# Mutational analysis of a nanobody against a DUF5678 domain-containing protein

The site on this DUF5678 domain-containing protein from the Patescibacteria group combines highly charged helices with an extended stretch of aliphatic side chains and exposed backbone. A binder has to cover the nonpolar surface while compensating any polar groups that it removes from water.

Target sequence: MAKTKYKEFVDLMIKNNKEIFDQFKTLHDQYGLNPDELQEKFNKEGAKVVRIVREWEDKLCRRSEGSGYGSYSGNLAEKFQSEVRKIFPQIDAVGIIVFSIKKITPK

Starting nanobody: QVQLVESGGGLVQPGGSLRLSCAASGRDFYLYSMNWVRQPPGKGLEWVSGISYGGRIKTYADSVEGRFTIIRDNDKKMVYLQMTSLKTEDTAVYYCAKGIPTEDGFELDYEGQGTQVTVSS

In silico complex, binder last:
């Protein structure tokens, strides 16, 4: 119905990163039709998109410029992610493991 | 940054159950996919289970599918691995690991000391 502040924020994220999101949309729609074949490619190309989405979610979920850096609002995060999922319904599938992990980094 | 502390391991008989816990600290826990990996005695690390950062998608290695369940609770910053129908081959140190996006996809990053699971008659 009405354009929410969360939709406006997602739209700005996409506009500021237009090339990355445009390329991802093409693969994302193909992934929806053939996920088993495309999962590895989806993970590789989707990793940058997920990093951007995480950065913008973090911007939204911070309370103020003060010392609120430990605070995370699940309600704000869910509203943001819900708007992202309206555009990219398969985005949560970026990074899932469908084959053996090629590298596990020890500490 | 996120720190991970595993607990809940122990000695159980075959067919038994355990619930492993992973307590996370740090401000960005909910932004990572979370995974369990294990190291059997004298072997390398193997991936066991993962849960997407949104919590909607759960994945399992073939050897544990149907027996283990991964759960995350973003409000409490916890990840769990509910293990049932345990077998001697499940004996391992279990680590909680976050999925780190890289330029080539995702890598698993674990930081804790792990928790020992021993399945022995």
């Amino acid at each position: 119905m009405a354009k929410t502040k969360y939709k406006e924020f997602v739209d700005l994220m996409i506009k500021n990163n237009k090339e990355i999101f445009d390329q991802f949309k093409t693969l994302h729609d193909q992934y929806g039709l053939n996920p088993d074949e495309l999962q590895e490619k989806f993970n590789k190309e989707g990793a940058k998109v997920v990093r951007i989405v995480r950065e913008w979610e973090d911007k939204l979920c911070r309370r103020s410029e003060g010392s609120g850096y430990g605070s995370y609002s699940g309600n704000l995060a869910e509203k943001f992610q819900s708007e992202v999922r309206k555009i990219f319904p398969q985005i949560d599938a970026v990074g899932i493991i469908v084959f053996s992990i090629k590298k596990i980094t020890p500490k | 940054q996120v720190q991970l502390v595993e607990s809940g391991g122990g000695l159980v008989q075959p067919g038994g159950s355990l619930r492993l816990s992973c307590a996370a600290s740090g401000r960005d826990f909910y932004l990572y996919s979370m995974n369990w990996v294990r190291q059997p005695p004298g072997k390398g690390l193997e991936w066991v289970s993962g849960i997407s950062y949104g919590g909607r998608i759960k994945t399992y290695a073939d050897s544990v599918e149907g027996r283990f369940t991964i759960i995350r609770d973003n409000d409490k910053k916890m990840v769990y691995l509910q293990m049932t129908s345990l077998k001697t081959e499940d004996t391992a140190v279990y680590y909680c690991a976050k999925g780190i996006p890289t330029e080539d996809g995702f890598e698993l990053d674990y930081e804790g000391q792990g928790t020992q699971v021993t399945v022995s008659s």

Numbering runs sequentially along each chain and follows no antibody scheme. All structures and effects are computational predictions, and none has been confirmed by experiment. Each variant is made from, and compared with, the best design so far, called the template.

## 1. P101Y

P101Y, in the binder's CDR3, is predicted to bind worse and is not kept. The proline rests against target Ala47 and Arg54, and its backbone hydrogen-bonds to target Arg51. The variant has no reliable pose, so it is only an inference that tyrosine fits poorly in the loop as it stands.

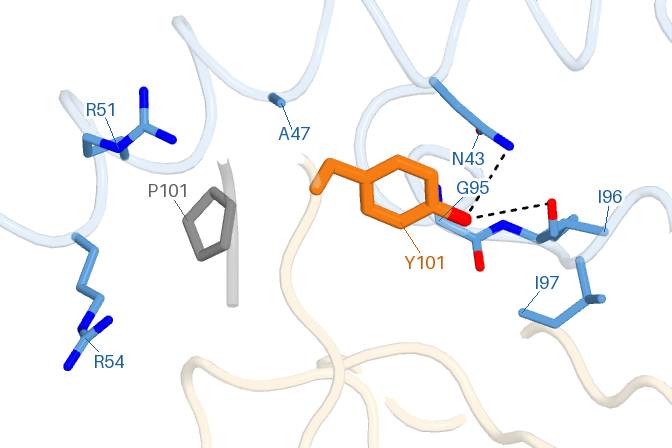
P101Y, with the old side chain in gray, the new one in orange, and target residues including Ala47, Arg51 and Arg54 in blue. Throughout, dashed lines are the polar contacts of just the one model drawn; the discussion ignores those that don't recur across predictions.

## 2. Y32N, P101E, E107D

Together, Y32N, P101E and E107D leave predicted binding about the same, and the template stays. Binder Glu101 keeps the contact with target Ala47 and forms a salt bridge with target Arg51. However, binder Asn32 only grazes target Arg54, and the shorter Asp107 loses the hydrogen bond to target Thr105, so gain and losses may cancel.

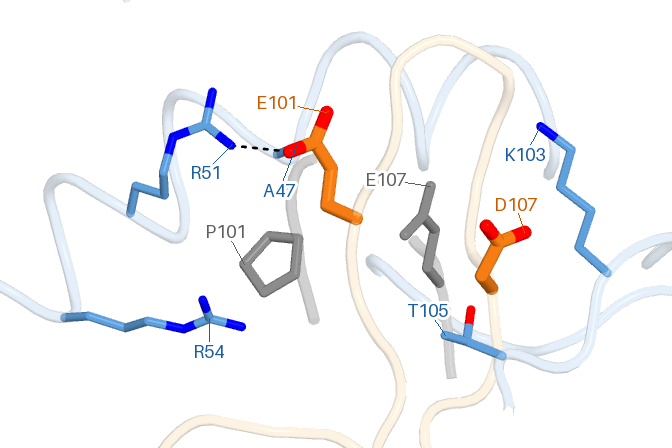
P101E and E107D with target Ala47, Arg51, Arg54 and Thr105.

## 3. F106D

With F106D in CDR3, the nanobody is predicted to bind worse, so the mutation is dropped. The phenyl ring covers a nonpolar patch formed by target Ala47, Val94 and Gly95. A carboxylate would probably be costly to bury in that same spot, although the variant cannot be placed with confidence.

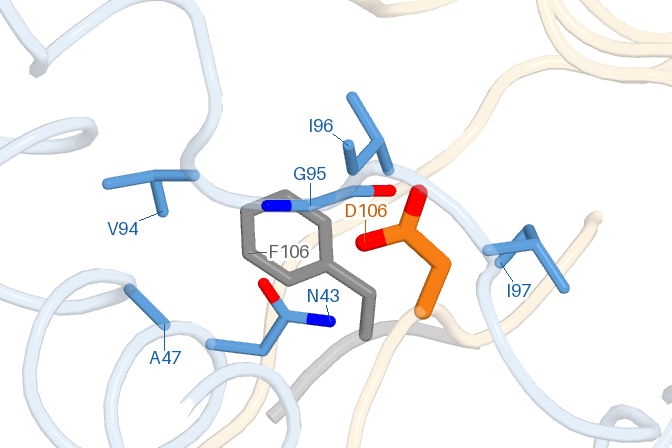
F106D laid onto the earlier design's pose, beside target Ala47, Val94 and Gly95.

## 4. S52T, I57T, L108F

The variant carrying S52T, I57T and L108F is predicted to bind worse and is set aside. In the template's CDR2, Ser52 hydrogen-bonds to target Asp92, while Ile57 lies against target Asp92, Ala93 and Ile96. Binder Leu108 meets target Ile101 and Ile104. Altered side-chain shapes could disturb either region, but the uncertain pose singles out no cause.

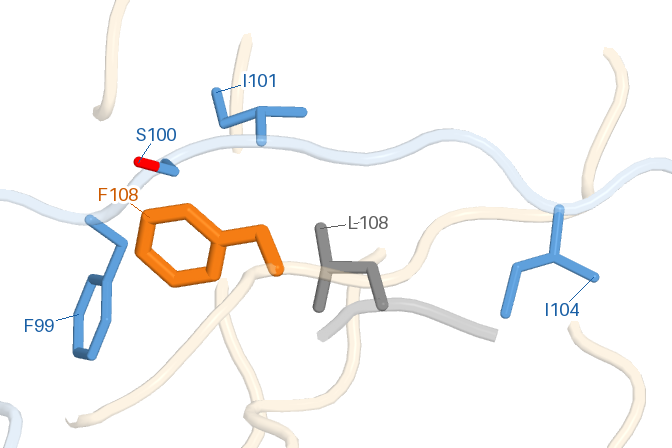
L108F near target Phe99, Ile101 and Ile104.

## 5. Y30L, S52N, T59G

Combining Y30L, S52N and T59G gives worse predicted binding, and the template is retained. The binder gives up the CDR1 ring that touches target Tyr72, the hydroxyl that bonds to target Asp92, and the threonine that leans on target Ile96. No dependable structure emerges to show which loss matters.

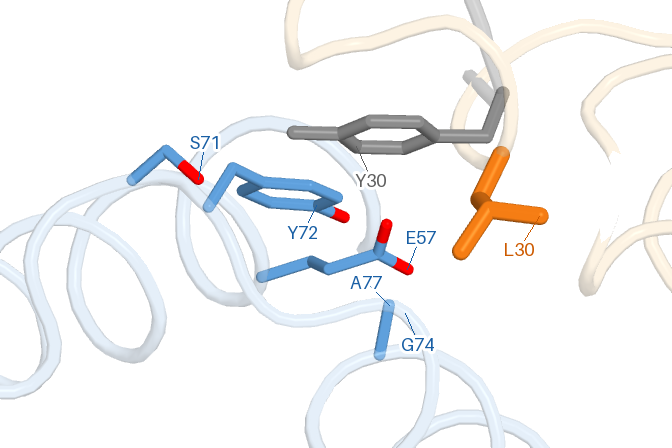
Y30L near target Glu57, Tyr72 and Gly74.

## 6. Y30F, Y53H, F106D

Y30F, Y53H and F106D yield a variant that is predicted to bind worse and is discarded. Its placement is unresolved. In the template, binder Tyr53 merely brushes target Gln81, Ile91 and Asp92. F106D, already unfavorable alone, could account for the result, though the other mutations may contribute.

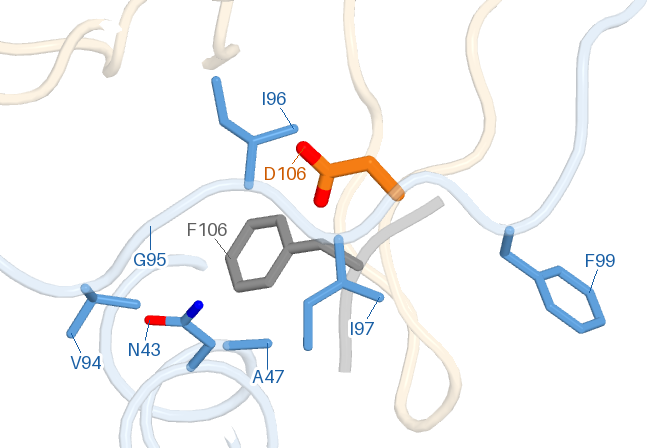
F106D among target Asn43, Ala47, Val94 and Gly95.

## 7. I57K

I57K, in CDR2, makes little difference to predicted binding and is not adopted. Lysine still reaches target Ile96, presumably through its methylene groups, but leaves target Asp92 and Ala93. Elsewhere, hydrogen bonds from binder Gly54 and Glu107 disappear, perhaps offset by gains such as a salt bridge between binder Arg27 and target Glu65.

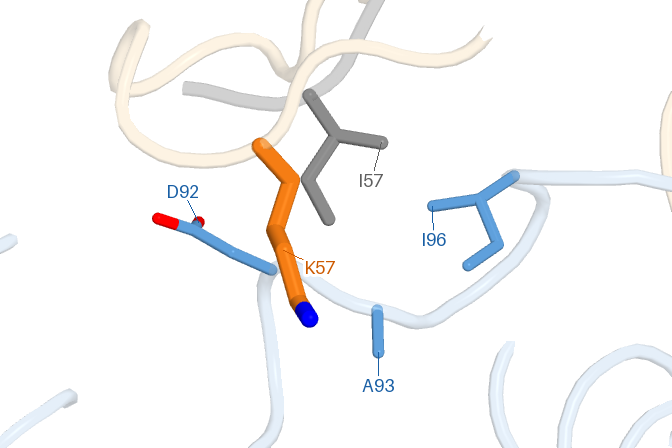
I57K beside target Asp92, Ala93 and Ile96.

## 8. P101W

The P101W variant is predicted to bind worse, so proline stays. As with tyrosine, no convincing arrangement replaces the proline's contacts with target Ala47, Arg51 and Arg54. A large ring seems hard to accommodate here when nothing else changes.

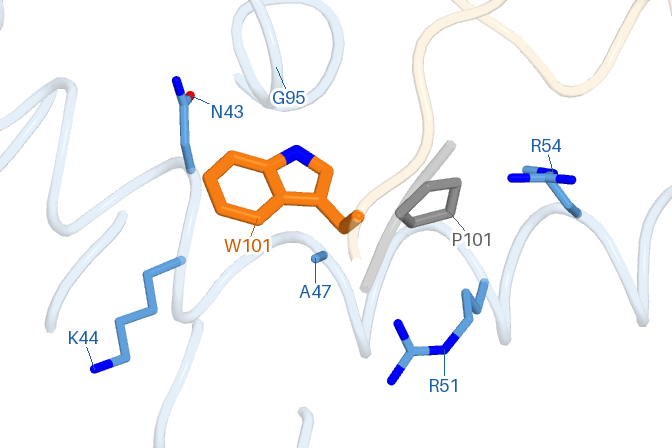
P101W laid onto the earlier design's pose, near target Ala47, Arg51 and Arg54.

## 9. R56K

Predicted binding is essentially unchanged by R56K in CDR2, and the template keeps arginine. That residue contacts target Asp92 but also sits against the like-charged target Arg85. Lysine hardly reaches Asp92, and binder Tyr30 parts from target Tyr72. Relief of repulsion may balance the lost contacts.

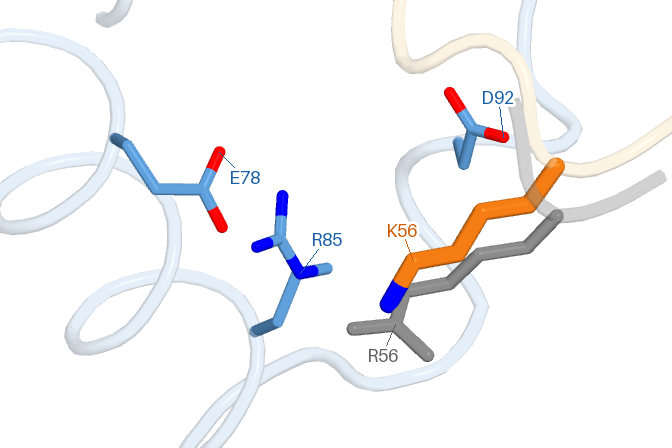
R56K with target Glu78, Arg85 and Asp92.

## 10. Y30F

Y30F is predicted to bind about as well as the template and is not carried forward. The ring still meets target Tyr72 and now also target Gly74, suggesting that the hydroxyl is dispensable. Binder Glu107 and Leu108 lose their hydrogen bonds to target Thr105, with no evident net cost.

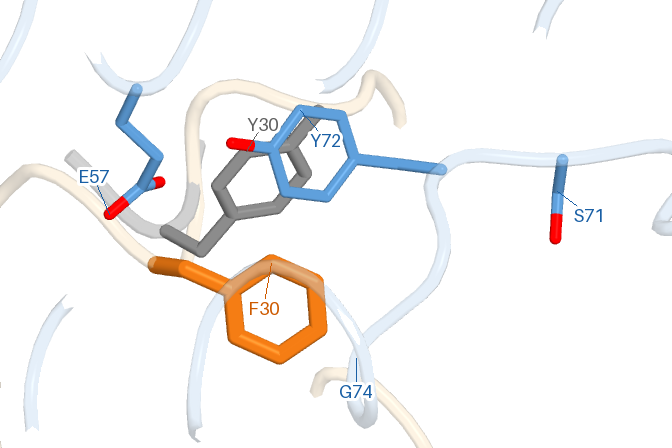
Y30F beside target Tyr72 and Gly74.

## 11. Y30K, S52G, F106T

With Y30K, S52G and F106T, predicted binding is worse, and none is kept. The mutations remove aromatic packing against target Tyr72 and the patch around target Val94, along with the serine's bond to target Asp92. The new geometry is uncertain, and the individual effects cannot be separated.

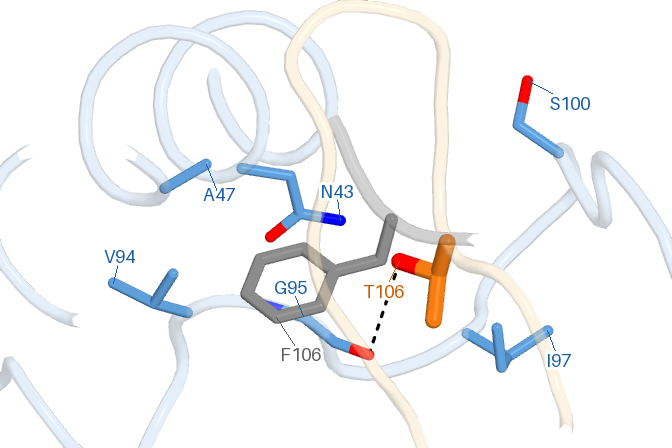
F106T near target Ala47, Val94 and Gly95.

## 12. S52F

S52F alone is predicted to bind worse, leaving the template as it is. Phenylalanine cannot reproduce the serine's hydrogen bond to target Asp92 and may crowd CDR2 against that carboxylate. No trustworthy pose is available to check this reading.

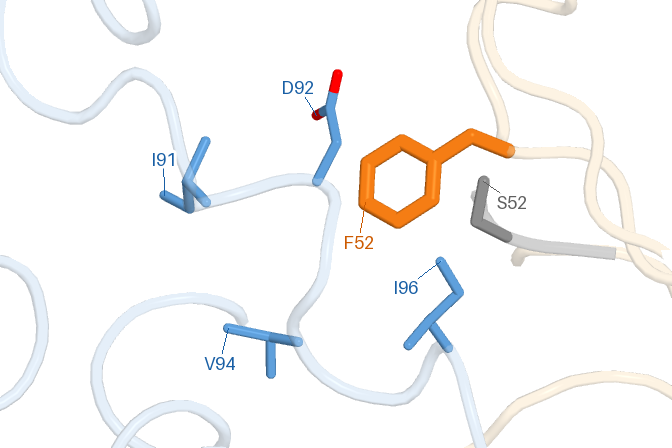
S52F near target Ile91, Asp92 and Ile96.

## 13. G54S, P101Y, F106D

The variant carrying G54S, P101Y and F106D is predicted to bind far better and becomes the template. The nanobody shifts on the target. Binder Tyr101 now lies across target Asn43, Ala47, Gly95 and Ile97 and hydrogen-bonds to the Gly95 backbone. Binder Asp106 hydrogen-bonds to target Asn43, despite the nearby negative charge of target Glu40. Binder Ser54 bonds to target Asp92, as the glycine backbone does in the starting design. In CDR1, Tyr30 moves from target Tyr72 to target Arg54.

P101Y and F106D are each unfavorable alone. Plausibly, the tyrosine takes over part of the patch that the phenylalanine vacates, while the aspartate finds a polar partner. G54S is not examined alone, so the gain belongs to the combination.

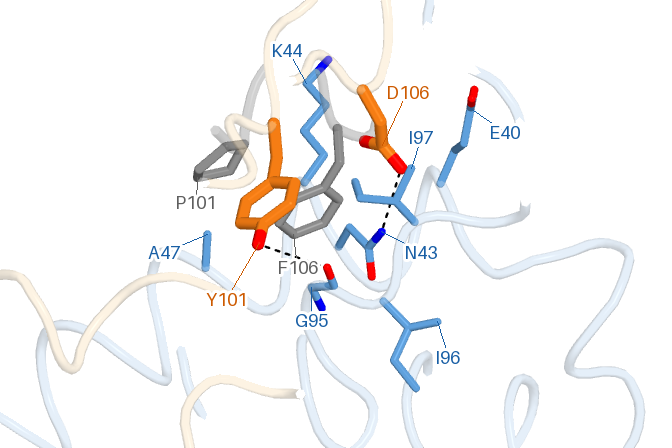
F106D and P101Y, with the old binder laid onto the new pose, near target Glu40, Asn43, Ala47, Gly95 and Ile97.

## 14. Y30R, D106F, L108S

Introducing Y30R, D106F and L108S makes predicted binding far worse, and the template stands. Phenylalanine cannot keep the aspartate's bond to target Asn43 and might compete with binder Tyr101 for space. Serine lacks the leucine's nonpolar surface for target Ile101, and arginine could be repelled by target Arg54. Without a credible pose, these explanations remain tentative.

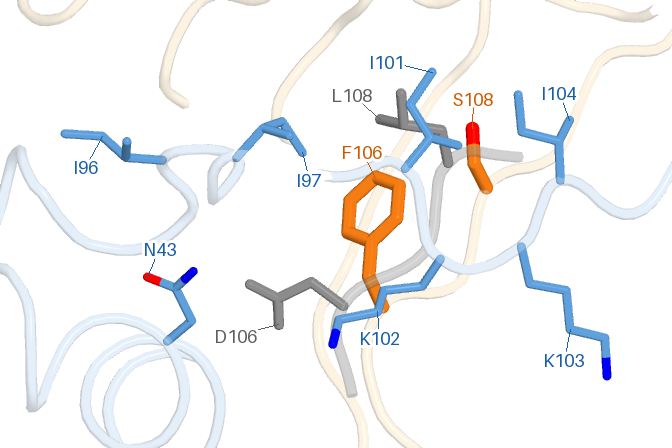
D106F and L108S with target Asn43, Ile97, Ile101 and Ile104.

## 15. Y30K

Y30K is predicted to bind better and is carried into the template. Lysine preserves the packing and backbone hydrogen bond with target Arg54 and adds salt bridges to target Glu57 and Asp58. Pairing with these acidic helix residues is the likely benefit. Variant 11 contains the same mutation, but with other changes and on the earlier template.

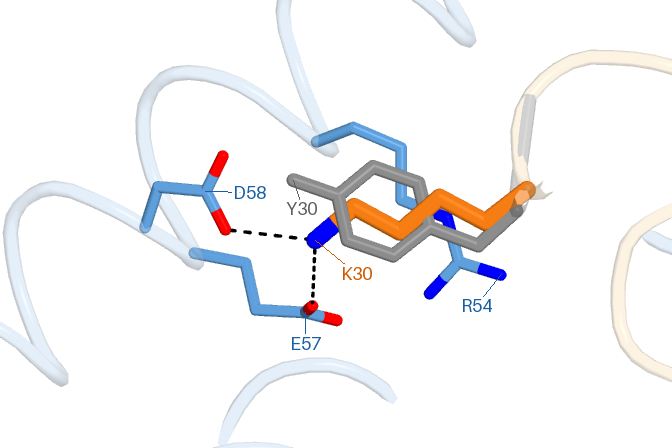
Y30K with target Arg54, Glu57 and Asp58.

## 16. D28Q

D28Q, in CDR1, has no clear effect on predicted binding, and aspartate is retained. Its salt bridge with target Arg51 gives way to a glancing contact from glutamine. The ion pair may contribute little, as is common when water competes for both charges.

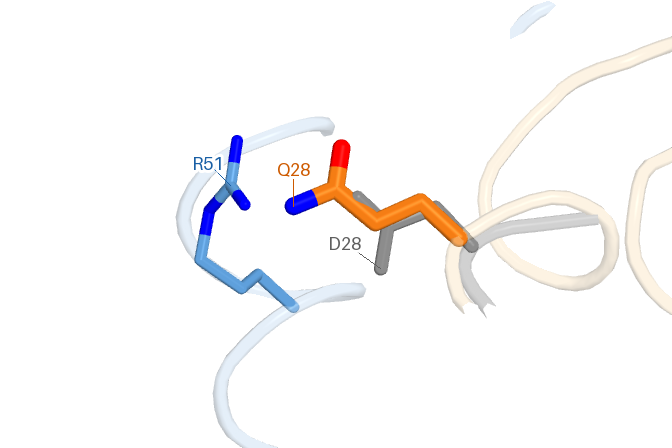
D28Q beside target Arg51.

## 17. D104Y, D106Y, L108V

The CDR3 variant with D104Y, D106Y and L108V is predicted to bind far worse and is dropped. Binder Asp104 has no persistent target contact, whereas Asp106 bonds to target Asn43. Binder Leu108 pairs its backbone with target Lys103 and Thr105 and rests on target Ile104. Added rings and a shorter branched side chain may disrupt this arrangement, but the variant's pose is undetermined.

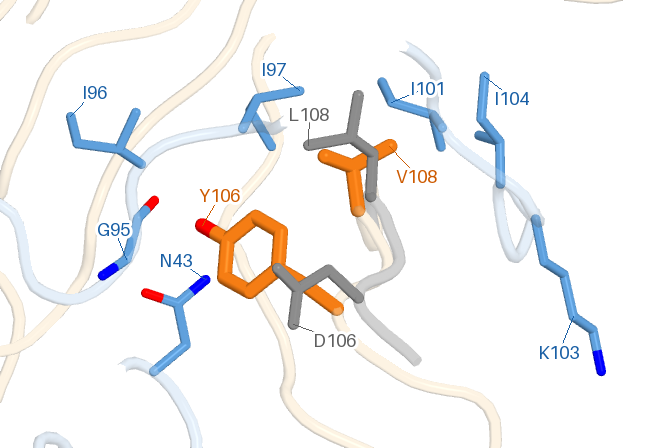
D106Y and L108V near target Asn43, Ile97, Lys103 and Ile104.

## 18. D28P, Y53E, D109S

D28P, Y53E and D109S together give far worse predicted binding and are not kept. In the template, Tyr53 now nestles among target Val50, Arg54, Ile91 and Asp92 and hydrogen-bonds to the Ile91 backbone. Glutamate would replace that ring with a negative charge beside target Asp92. The other mutations remove salt bridges to target Arg51 and Lys107, and proline may distort CDR1. The complex is too poorly defined to apportion the loss.

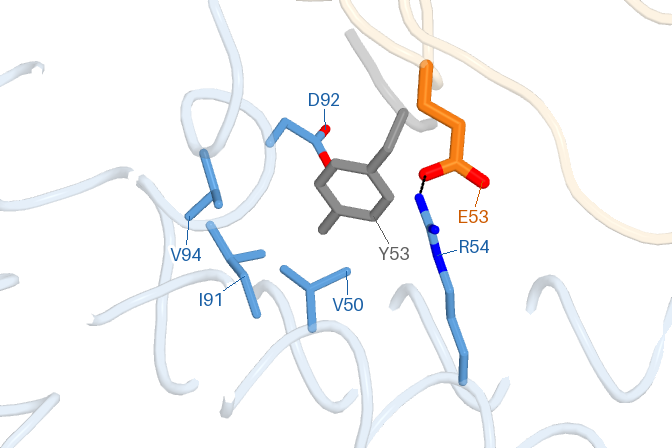
Y53E among target Val50, Arg54, Ile91 and Asp92.

## The resulting design and the preferences of the site

The best design is variant 15, which carries Y30K, G54S, P101Y and F106D. It is predicted to bind far better than the starting nanobody, with moderate confidence in the modelled interface.

Final sequence: QVQLVESGGGLVQPGGSLRLSCAASGRDFKLYSMNWVRQPPGKGLEWVSGISYSGRIKTYADSVEGRFTIIRDNDKKMVYLQMTSLKTEDTAVYYCAKGIYTEDGDELDYEGQGTQVTVSS

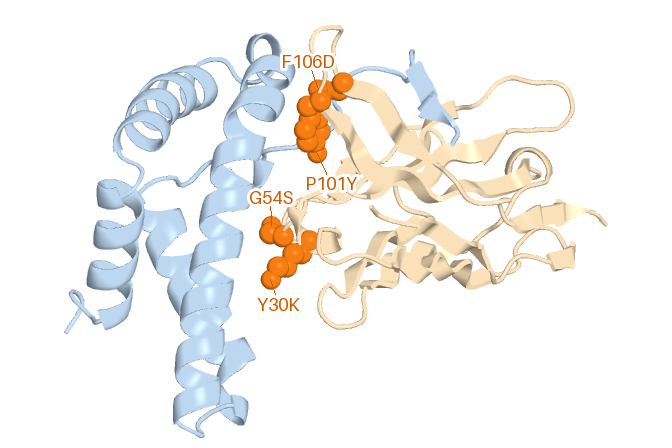
The whole final complex, with the target in pale blue, the binder in pale orange and the mutated side chains as orange spheres.

The predictions favor tyrosines at binder positions 53 and 101, where they cover nonpolar surface around target Val50 and Ala47. Tyr101 is favored only in company with the small polar Ser54 and Asp106, which hydrogen-bond to target Asp92 and Asn43, respectively. In this pose, lysine at binder position 30 suits target Glu57 and Asp58. Aliphatic Leu108 holds CDR3 along the target strand at Ile104, although neither its contribution nor that of Tyr53 is isolated.

Binder positions 28, 56 and 57 tolerate the single polar replacements examined. The predictions disfavor a bulky ring at binder position 52, a large aromatic residue at 101 while 106 is also aromatic, and loss of the ring at 106 with nothing else to cover the patch at target Ala47 and Gly95.